Designing a minibinder for a DUF3592 protein

The target is a DUF3592 domain-containing protein from Chlorobium phaeovibrioides.

Target sequence: MVWRPPHTAFLKKWLKAFLVSPGVLFTAGYLLCYLAATLSLSMGFKTALTRSFEKKTDSALILSVESLHADPSLNSITLSTVQITPAGTDRANGTGSLSIASLKVPCPDLLLFPLNKATLESSAESLSGTILEQWARYQ

Starting binder: DLELNVNLNIPPSPESLRFADFVIGLIRDFLSEQIKPGDKDKLEAVIAAIRDAKEKVERSGETQTVNAHLVVD

Predicted starting complex, target first:
Amino acid sequence: MVWRPPHTAFLKKWLKAFLVSPGVLFTAGYLLCYLAATLSLSMGFKTALTRSFEKKTDSALILSVESLHADPSLNSITLSTVQITPAGTDRANGTGSLSIASLKVPCPDLLLFPLNKATLESSAESLSGTILEQWARYQ
Amino acid sequence: DLELNVNLNIPPSPESLRFADFVIGLIRDFLSEQIKPGDKDKLEAVIAAIRDAKEKVERSGETQTVNAHLVVD
């Protein structure tokens, strides 16, 4: 039969204390940081990265990234399906493309991206510059 | 972990050869920094395949295709 002791209020108080316990708050805080970081990657960093890449190559190469997400460590990111393709080349007759299915990149300032657009843009500029160092070398 | 799929079609054009050189340089200098030293031989195999295809294009004028799939820890 259903248990109906005077402890019903106690169970509600215990559940309430559990929801605000240090372990629960830490877990919730981590999840919020992870979500904020992942959203900033999808909504800002991806665009900043592709824009910087195209600007640095004078639109000679096109960078395409299918998705980005924060790694659980919150100090690196994973780029899914990175494609680098020469612009103006018909792929049916064309030069080809480089495709990287999964690329992990250190991103120590990741947690600052939701708070500081300049840091986000600077990190995107740095990544695009690192990738394109080899392109500049072959000019 | 790094998962790399290289799908290059290298026709006999200067733009294509420059792009092949860029891909070789990217793998050698940028992506090799993302992996353990013991796994660099796997990347060198991909680089060698691209270099060989580039040389064949330069000699024969025939379009070459490089398709490589690599998973490293």
């Amino acid at each position: 039969m259903v248990w109906r002791p005077p402890h019903t209020a106690f169970l509600k108080k215990w559940l309430k204390a559990f929801l605000v316990s240090p372990g629960v708050l830490f877990t919730a805080g981590y999840l919020l940081c992870y979500l904020a970081a992942t959203l900033s990657l999808s909504m800002g960093f991806k665009t900043a990265l592709t824009r910087s890449f195209e600007k640095k190559t004078d639109s000679a190469l096109i960078l395409s990234v299918e998705s980005l997400h924060a790694d659980p460590s919150l100090n690196s990111i994973t780029l899914s399906t990175v494609q680098i393709t020469p612009a103006g080349t018909d792929r049916a007759n064309g030069t080809g493309s480089l495709s990287i299915a999964s690329l992990k990149v250190p991103c120590p300032d990741l947690l600052l991206f939701p708070l500081n657009k300049a840091t986000l843009e600077s990190s995107a500029e740095s990544l695009s510059g690192t990738i394109l160092e080899q392109w500049a070398r072959y000019q | 972990d790094l998962e790399l799929n290289v799908n290059l079609n290298i026709p006999p054009s200067p733009e294509s050869l420059r792009f092949a050189d860029f891909v070789i340089g990217l793998i050698r200098d940028f992506l090799s920094e993302q992996i353990k030293p013991g796994d660099k031989d796997k990347l060198e195999a991909v680089i060698a395949a691209i270099r060989d295809a580039k040389e064949k294009v330069e000699r024969s004028g025939e379009t070459q295709t490089v398709n490589a799939h690599l998973v490293v820890d």

All structures and binding effects here are computed estimates that have not been tested by experiment.

1. What do E15→F and F22→W do in the binder's first helix? Prediction: The pair is computed to be neutral. F15 gains contact with target A60, P86 and W135, while W22 keeps the old ring's partners and hydrogen-bonds to the backbone of target I131. Neighboring contacts are lost, perhaps offsetting this, and the starting design remains the running best.

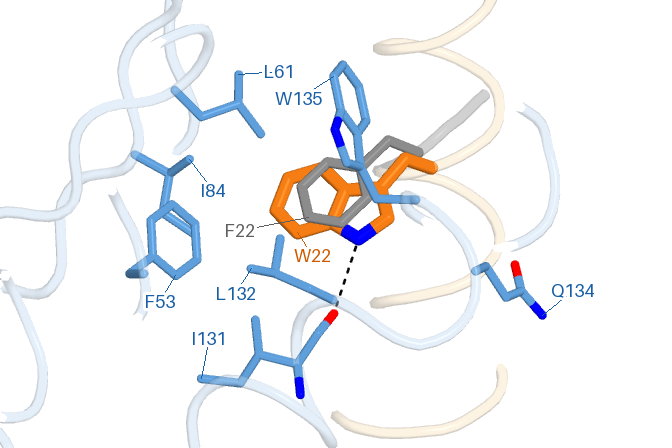
Binder F22→W near target L61, I84, I131 and W135, with the old side chain gray, the new one orange and target residues blue. Throughout, dashed lines are the polar contacts of just the one model drawn; the description keeps to bonds found in a majority of the models.

2. How does the binder take E3→Y, R18→M and F22→L? Prediction: This mutant is computed to be unfavorable and has no reliable placement on the target. Binder R18 lay against target W135 and Q139, and F22 among target L61, I84, I131 and W135. Leucine may underfill that hydrophobic pocket, but the replacements cannot be judged separately.

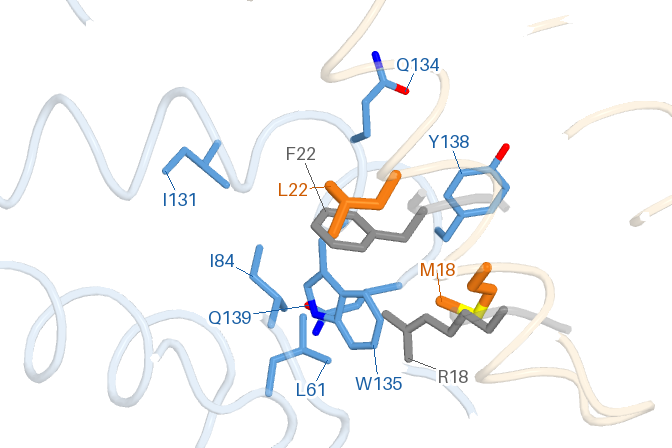
Binder F22→L and R18→M with target L61, I84, W135 and Q139.

3. What about N5→E and L8→Q in the binder's first strand? Prediction: Together they are computed to be strongly unfavorable, with no dependable pose. Binder N5 paired with the backbone of target S99, and L8 only grazed target S97. Polar glutamine might disturb the binder's own packing, though the contacts leave the cause open.

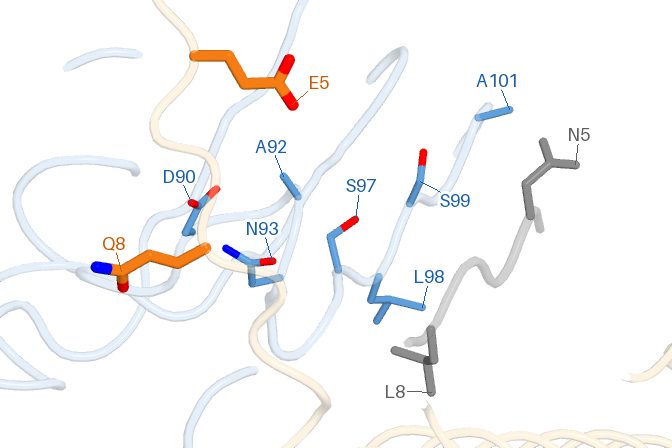
Binder N5→E and L8→Q overlaid on the earlier pose, near target S97 and S99.

4. Do three tyrosines, E3→Y, F19→Y and Q34→Y, suit the binder? Prediction: The trio is computed to be unfavorable. Y3 keeps its hold on target A101, and Y34 reaches target L103. Y19 hydrogen-bonds to the backbone of target I84 and L98 but gives up phenylalanine's packing against target I84 and S97, possibly a poor trade in a greasy site.

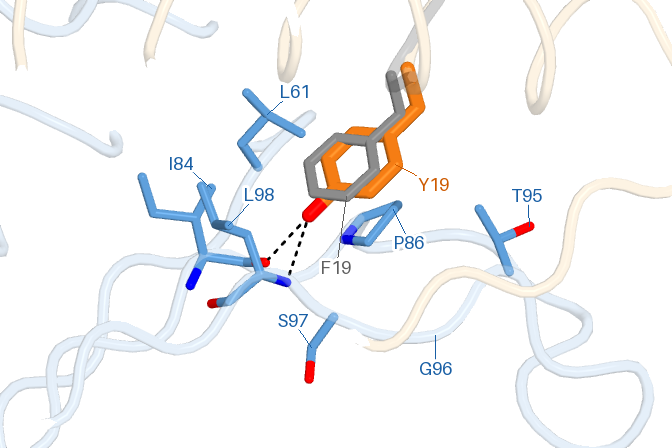
Binder F19→Y among target L61, I84, P86 and L98.

5. What follows from the binder replacements F30→V and Q34→I? Prediction: The effect is computed to be unfavorable. F30 covered target L103, T130 and I131, whereas valine only brushes T130. I34 picks up target L103, apparently too little to make up for the missing ring.

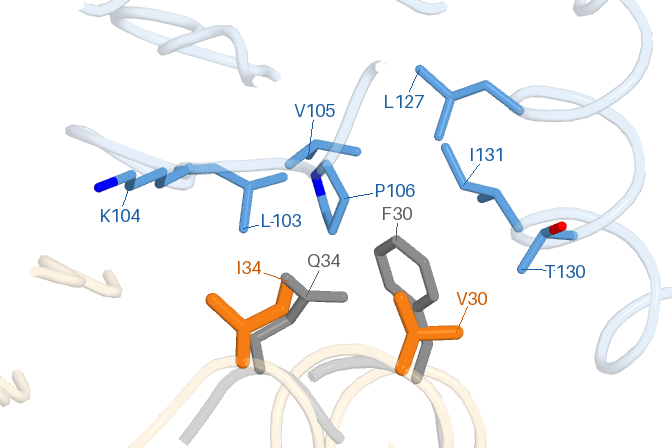
Binder F30→V and Q34→I beside target L103, T130 and I131.

6. And if the binder gets D21→N and F30→M? Prediction: This pair is computed to make little difference and is set aside. N21 rests on target Y138 as aspartate did. M30 retains target L103 and I131, suggesting that a long hydrophobic side chain can stand in for the ring.

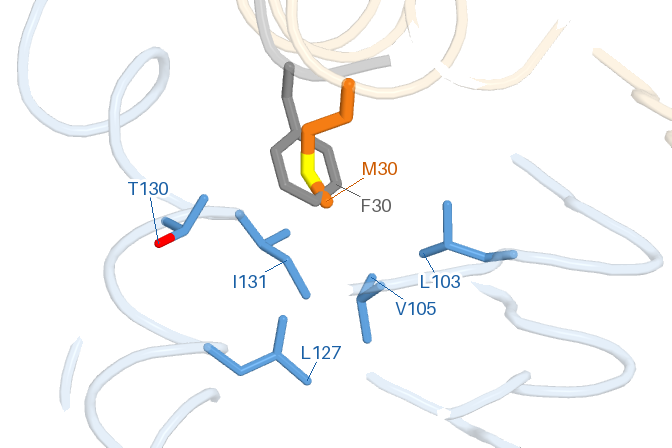
Binder F30→M beside target L103 and I131.

7. How do N5→E, P11→F and L26→F affect the binder? Prediction: The combination is computed to be favorable and becomes the running best. F26 extends leucine's contact with target I131 to L98 and I100, and F11 meets target N93, G94 and T95, where proline had no lasting contact. The added packing may help, though no replacement is isolated. E5 preserves the backbone bond to target S99, so glutamate alone is unlikely to explain mutant 3.

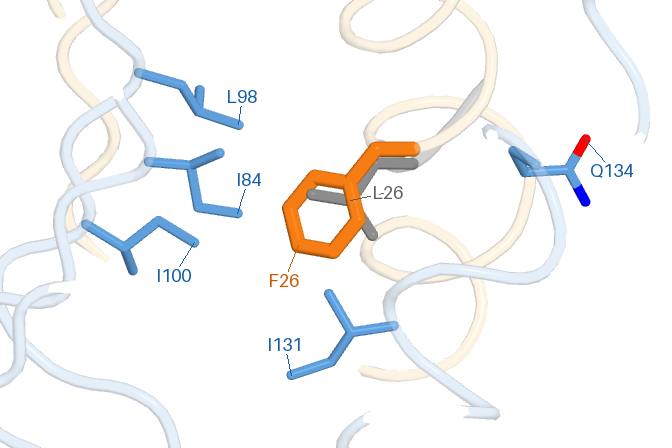
Binder L26→F facing target L98, I100 and I131.

8. What happens with F11→N and V23→N on the binder? Prediction: The change is computed to be roughly neutral, so the running best stands. N11 lets go of most of the target's N93–T95 loop, while N23 still meets target L98. The ring at binder position 11 seems dispensable here.

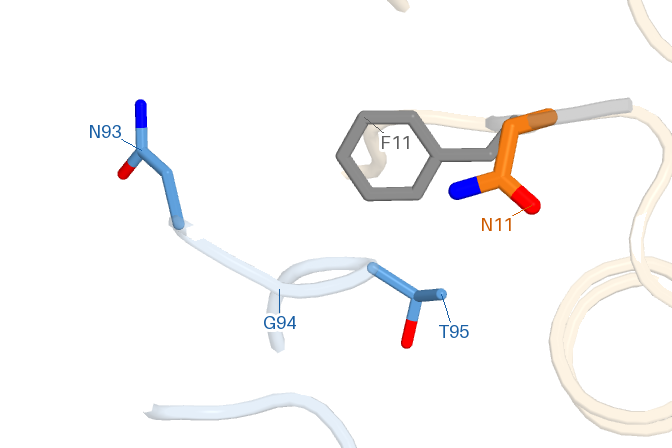
Binder F11→N by target N93, G94 and T95.

9. Does the binder's strand accommodate E3→F and L4→F? Prediction: This mutant is computed to be favorable and takes over as the running best. Both rings lie against target I100, which the old leucine only skimmed, and F3 keeps the backbone bond to target A101. Covering this hydrophobic side chain plausibly reinforces the strand pairing.

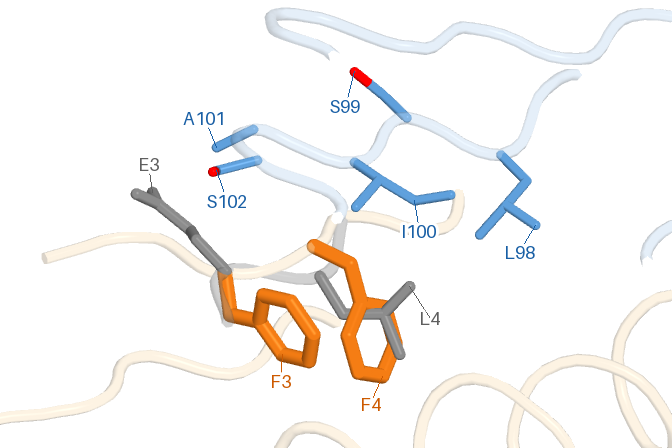
Binder E3→F and L4→F around target I100 and A101.

10. Where do F4→L, D21→N and I47→V leave the binder? Prediction: They are computed to be unfavorable. N21 stays on target Y138, and position 47 remains off the interface. L4 has little contact, and binder F3 also slips off target I100, making the lost ring the likeliest cause.

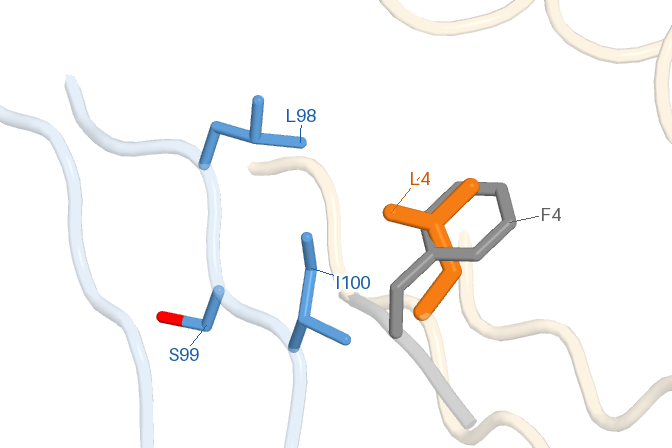
Binder F4→L alongside target L98, S99 and I100.

11. What comes of P12→L and F22→Q in the binder? Prediction: The result is computed to be highly unfavorable, and no trustworthy pose emerges. P12 had no lasting target contact, but F22 sat among target L61, I84, I131, L132 and W135. A polar amide is probably a poor match for that pocket.

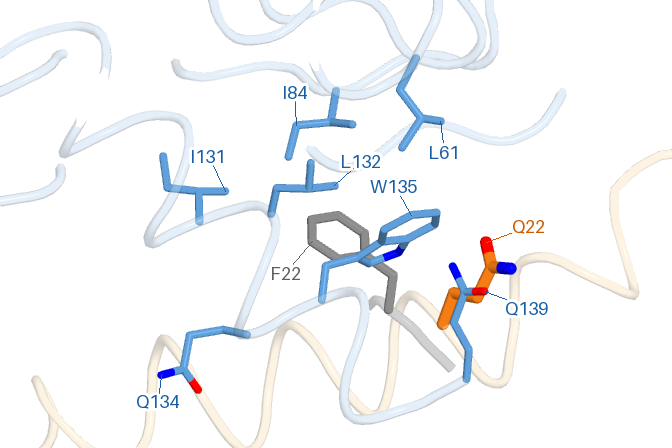
Binder F22→Q amid target L61, I84, I131 and W135.

12. How does the binder fare with F3→V, F22→Y and F26→M? Prediction: This set is computed to be strongly unfavorable. V3 and M26 both lose target I100. Y22 hydrogen-bonds to the backbone of target I131 but leaves target L61 and L132, so thinner hydrophobic packing at several sites may be responsible.

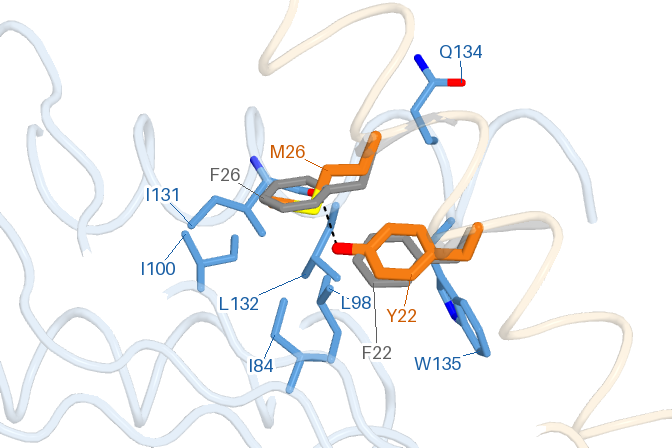
Binder F22→Y and F26→M near target I84, L98, I100 and I131.

13. What is the effect of binder replacements F4→L, F11→M and G25→L? Prediction: It is computed to be very unfavorable. M11 still touches target G94, and L25 adds packing against target Q134 and Y138, although its bulk could shift the helix. As in mutant 10, binder positions 3 and 4 both lose their grip on target I100.

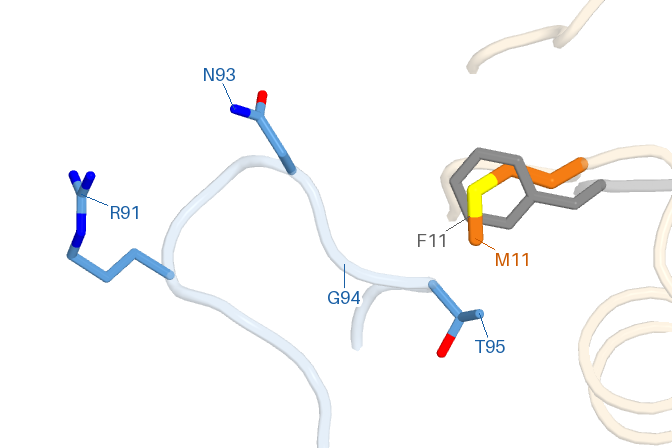
Binder F11→M next to target G94 and T95.

14. Do P14→E and F26→L matter to the binder? Prediction: The pair is computed to be about neutral and is not kept. Position 14 has no lasting target contact either way. L26 loses target I100 but holds L98 and I131, which argues against crediting the ring alone for mutant 7.

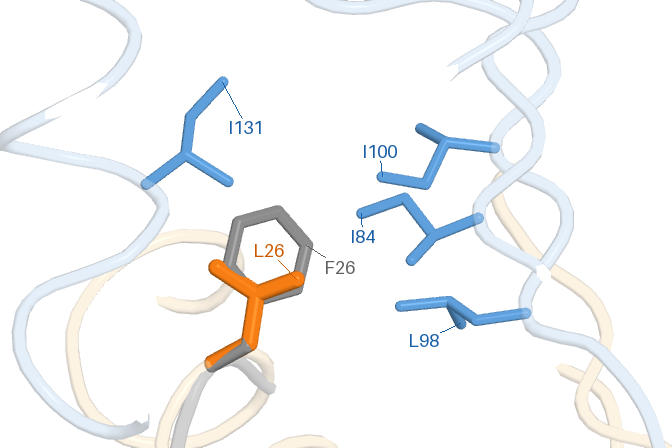
Binder F26→L facing target L98, I100 and I131.

15. What if the binder carries N7→S and F26→H? Prediction: A large unfavorable effect is computed, with no reliable binding pose. N7 paired with the backbone of target S97, as serine could in principle. The likelier problem is polar histidine facing target L98, I100 and I131, a patch that accepts phenylalanine or leucine.

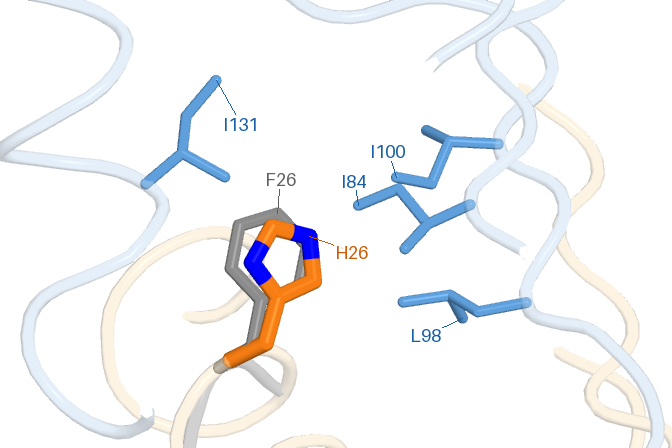
Binder F26→H overlaid on the earlier pose, near target L98, I100 and I131.

16. How do E5→L and L31→I play out in the binder? Prediction: The mutant is computed to be strongly unfavorable. L5 keeps the backbone bond to target S99, but I31 only grazes target I100, which leucine packed against, and binder F3 loses that contact too. Uncovering I100 may contribute, though these small shifts hardly explain so large an effect.

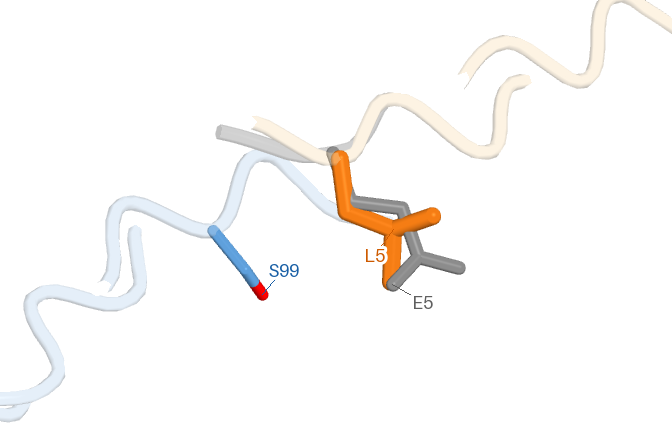
Binder E5→L opposite target S99.

17. What do D21→N and T63→P bring to the binder? Prediction: The two are computed to be favorable and give a new running best. Position 21 rests on target Y138 before and after, and position 63 has no lasting target contact. Proline might stiffen its loop, but the contacts do not explain the gain, and D21→N came with no improvement in mutants 6 and 10.

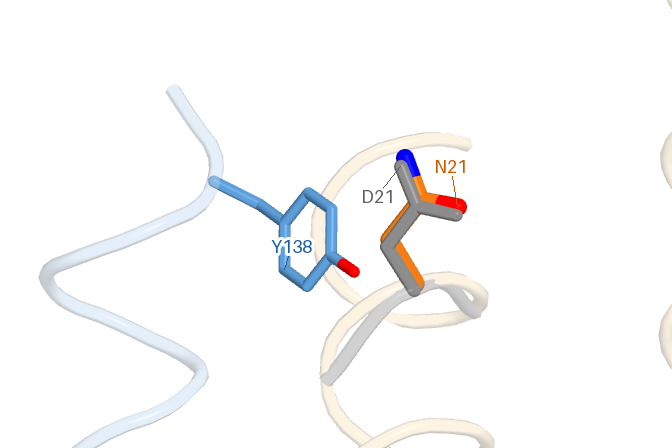
Binder D21→N beside target Y138.

18. How does the binder respond to F3→E and F11→N? Prediction: These replacements are computed to be highly unfavorable. E3 keeps the backbone bond to target A101, but both it and binder L31 lose target I100. F11 has no lasting contact in the running best, and asparagine was tolerated there in mutant 8, so suspicion falls mainly on position 3.

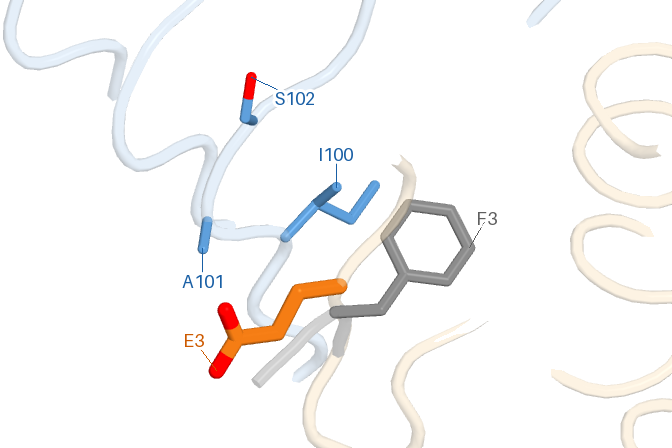
Binder F3→E near target I100, A101 and S102.

The best design overall is mutant 17, predicted to be far more favorable than the start and modeled with a confident interface. It carries E3→F, L4→F, N5→E, P11→F, D21→N, L26→F and T63→P.

Final binder: DLFFEVNLNIFPSPESLRFANFVIGFIRDFLSEQIKPGDKDKLEAVIAAIRDAKEKVERSGEPQTVNAHLVVD

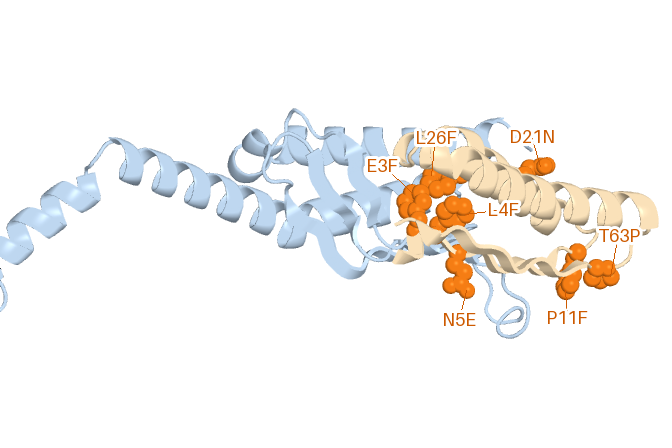
The final complex, with the target pale blue, the binder pale orange and side chains that differ from the start as orange spheres.

The predictions favor a binder that pairs a strand with the target and lays a hydrophobic helix face beside it. Binder positions 3, 5 and 7 make backbone hydrogen bonds to target A101, S99 and S97, while binder F3, F4 and L31 cover target I100.

On the helix, the models favor phenylalanine at 19, against target L61, I84 and P86, and phenylalanine or tryptophan at 22, between target I84, I131 and W135. Binder position 26 takes phenylalanine or leucine against target L98 and I131, and position 30 takes phenylalanine or methionine against target L103. At the polar rim, binder R18 hydrogen-bonds to target W135 and Y138, and binder D29 to target Q134.

The predictions argue against uncovering target I100, shrinking binder positions 22 or 30 too far, and placing polar groups at 19, 22 or 26. Because every mutant combines replacements, these preferences for individual positions remain inferences.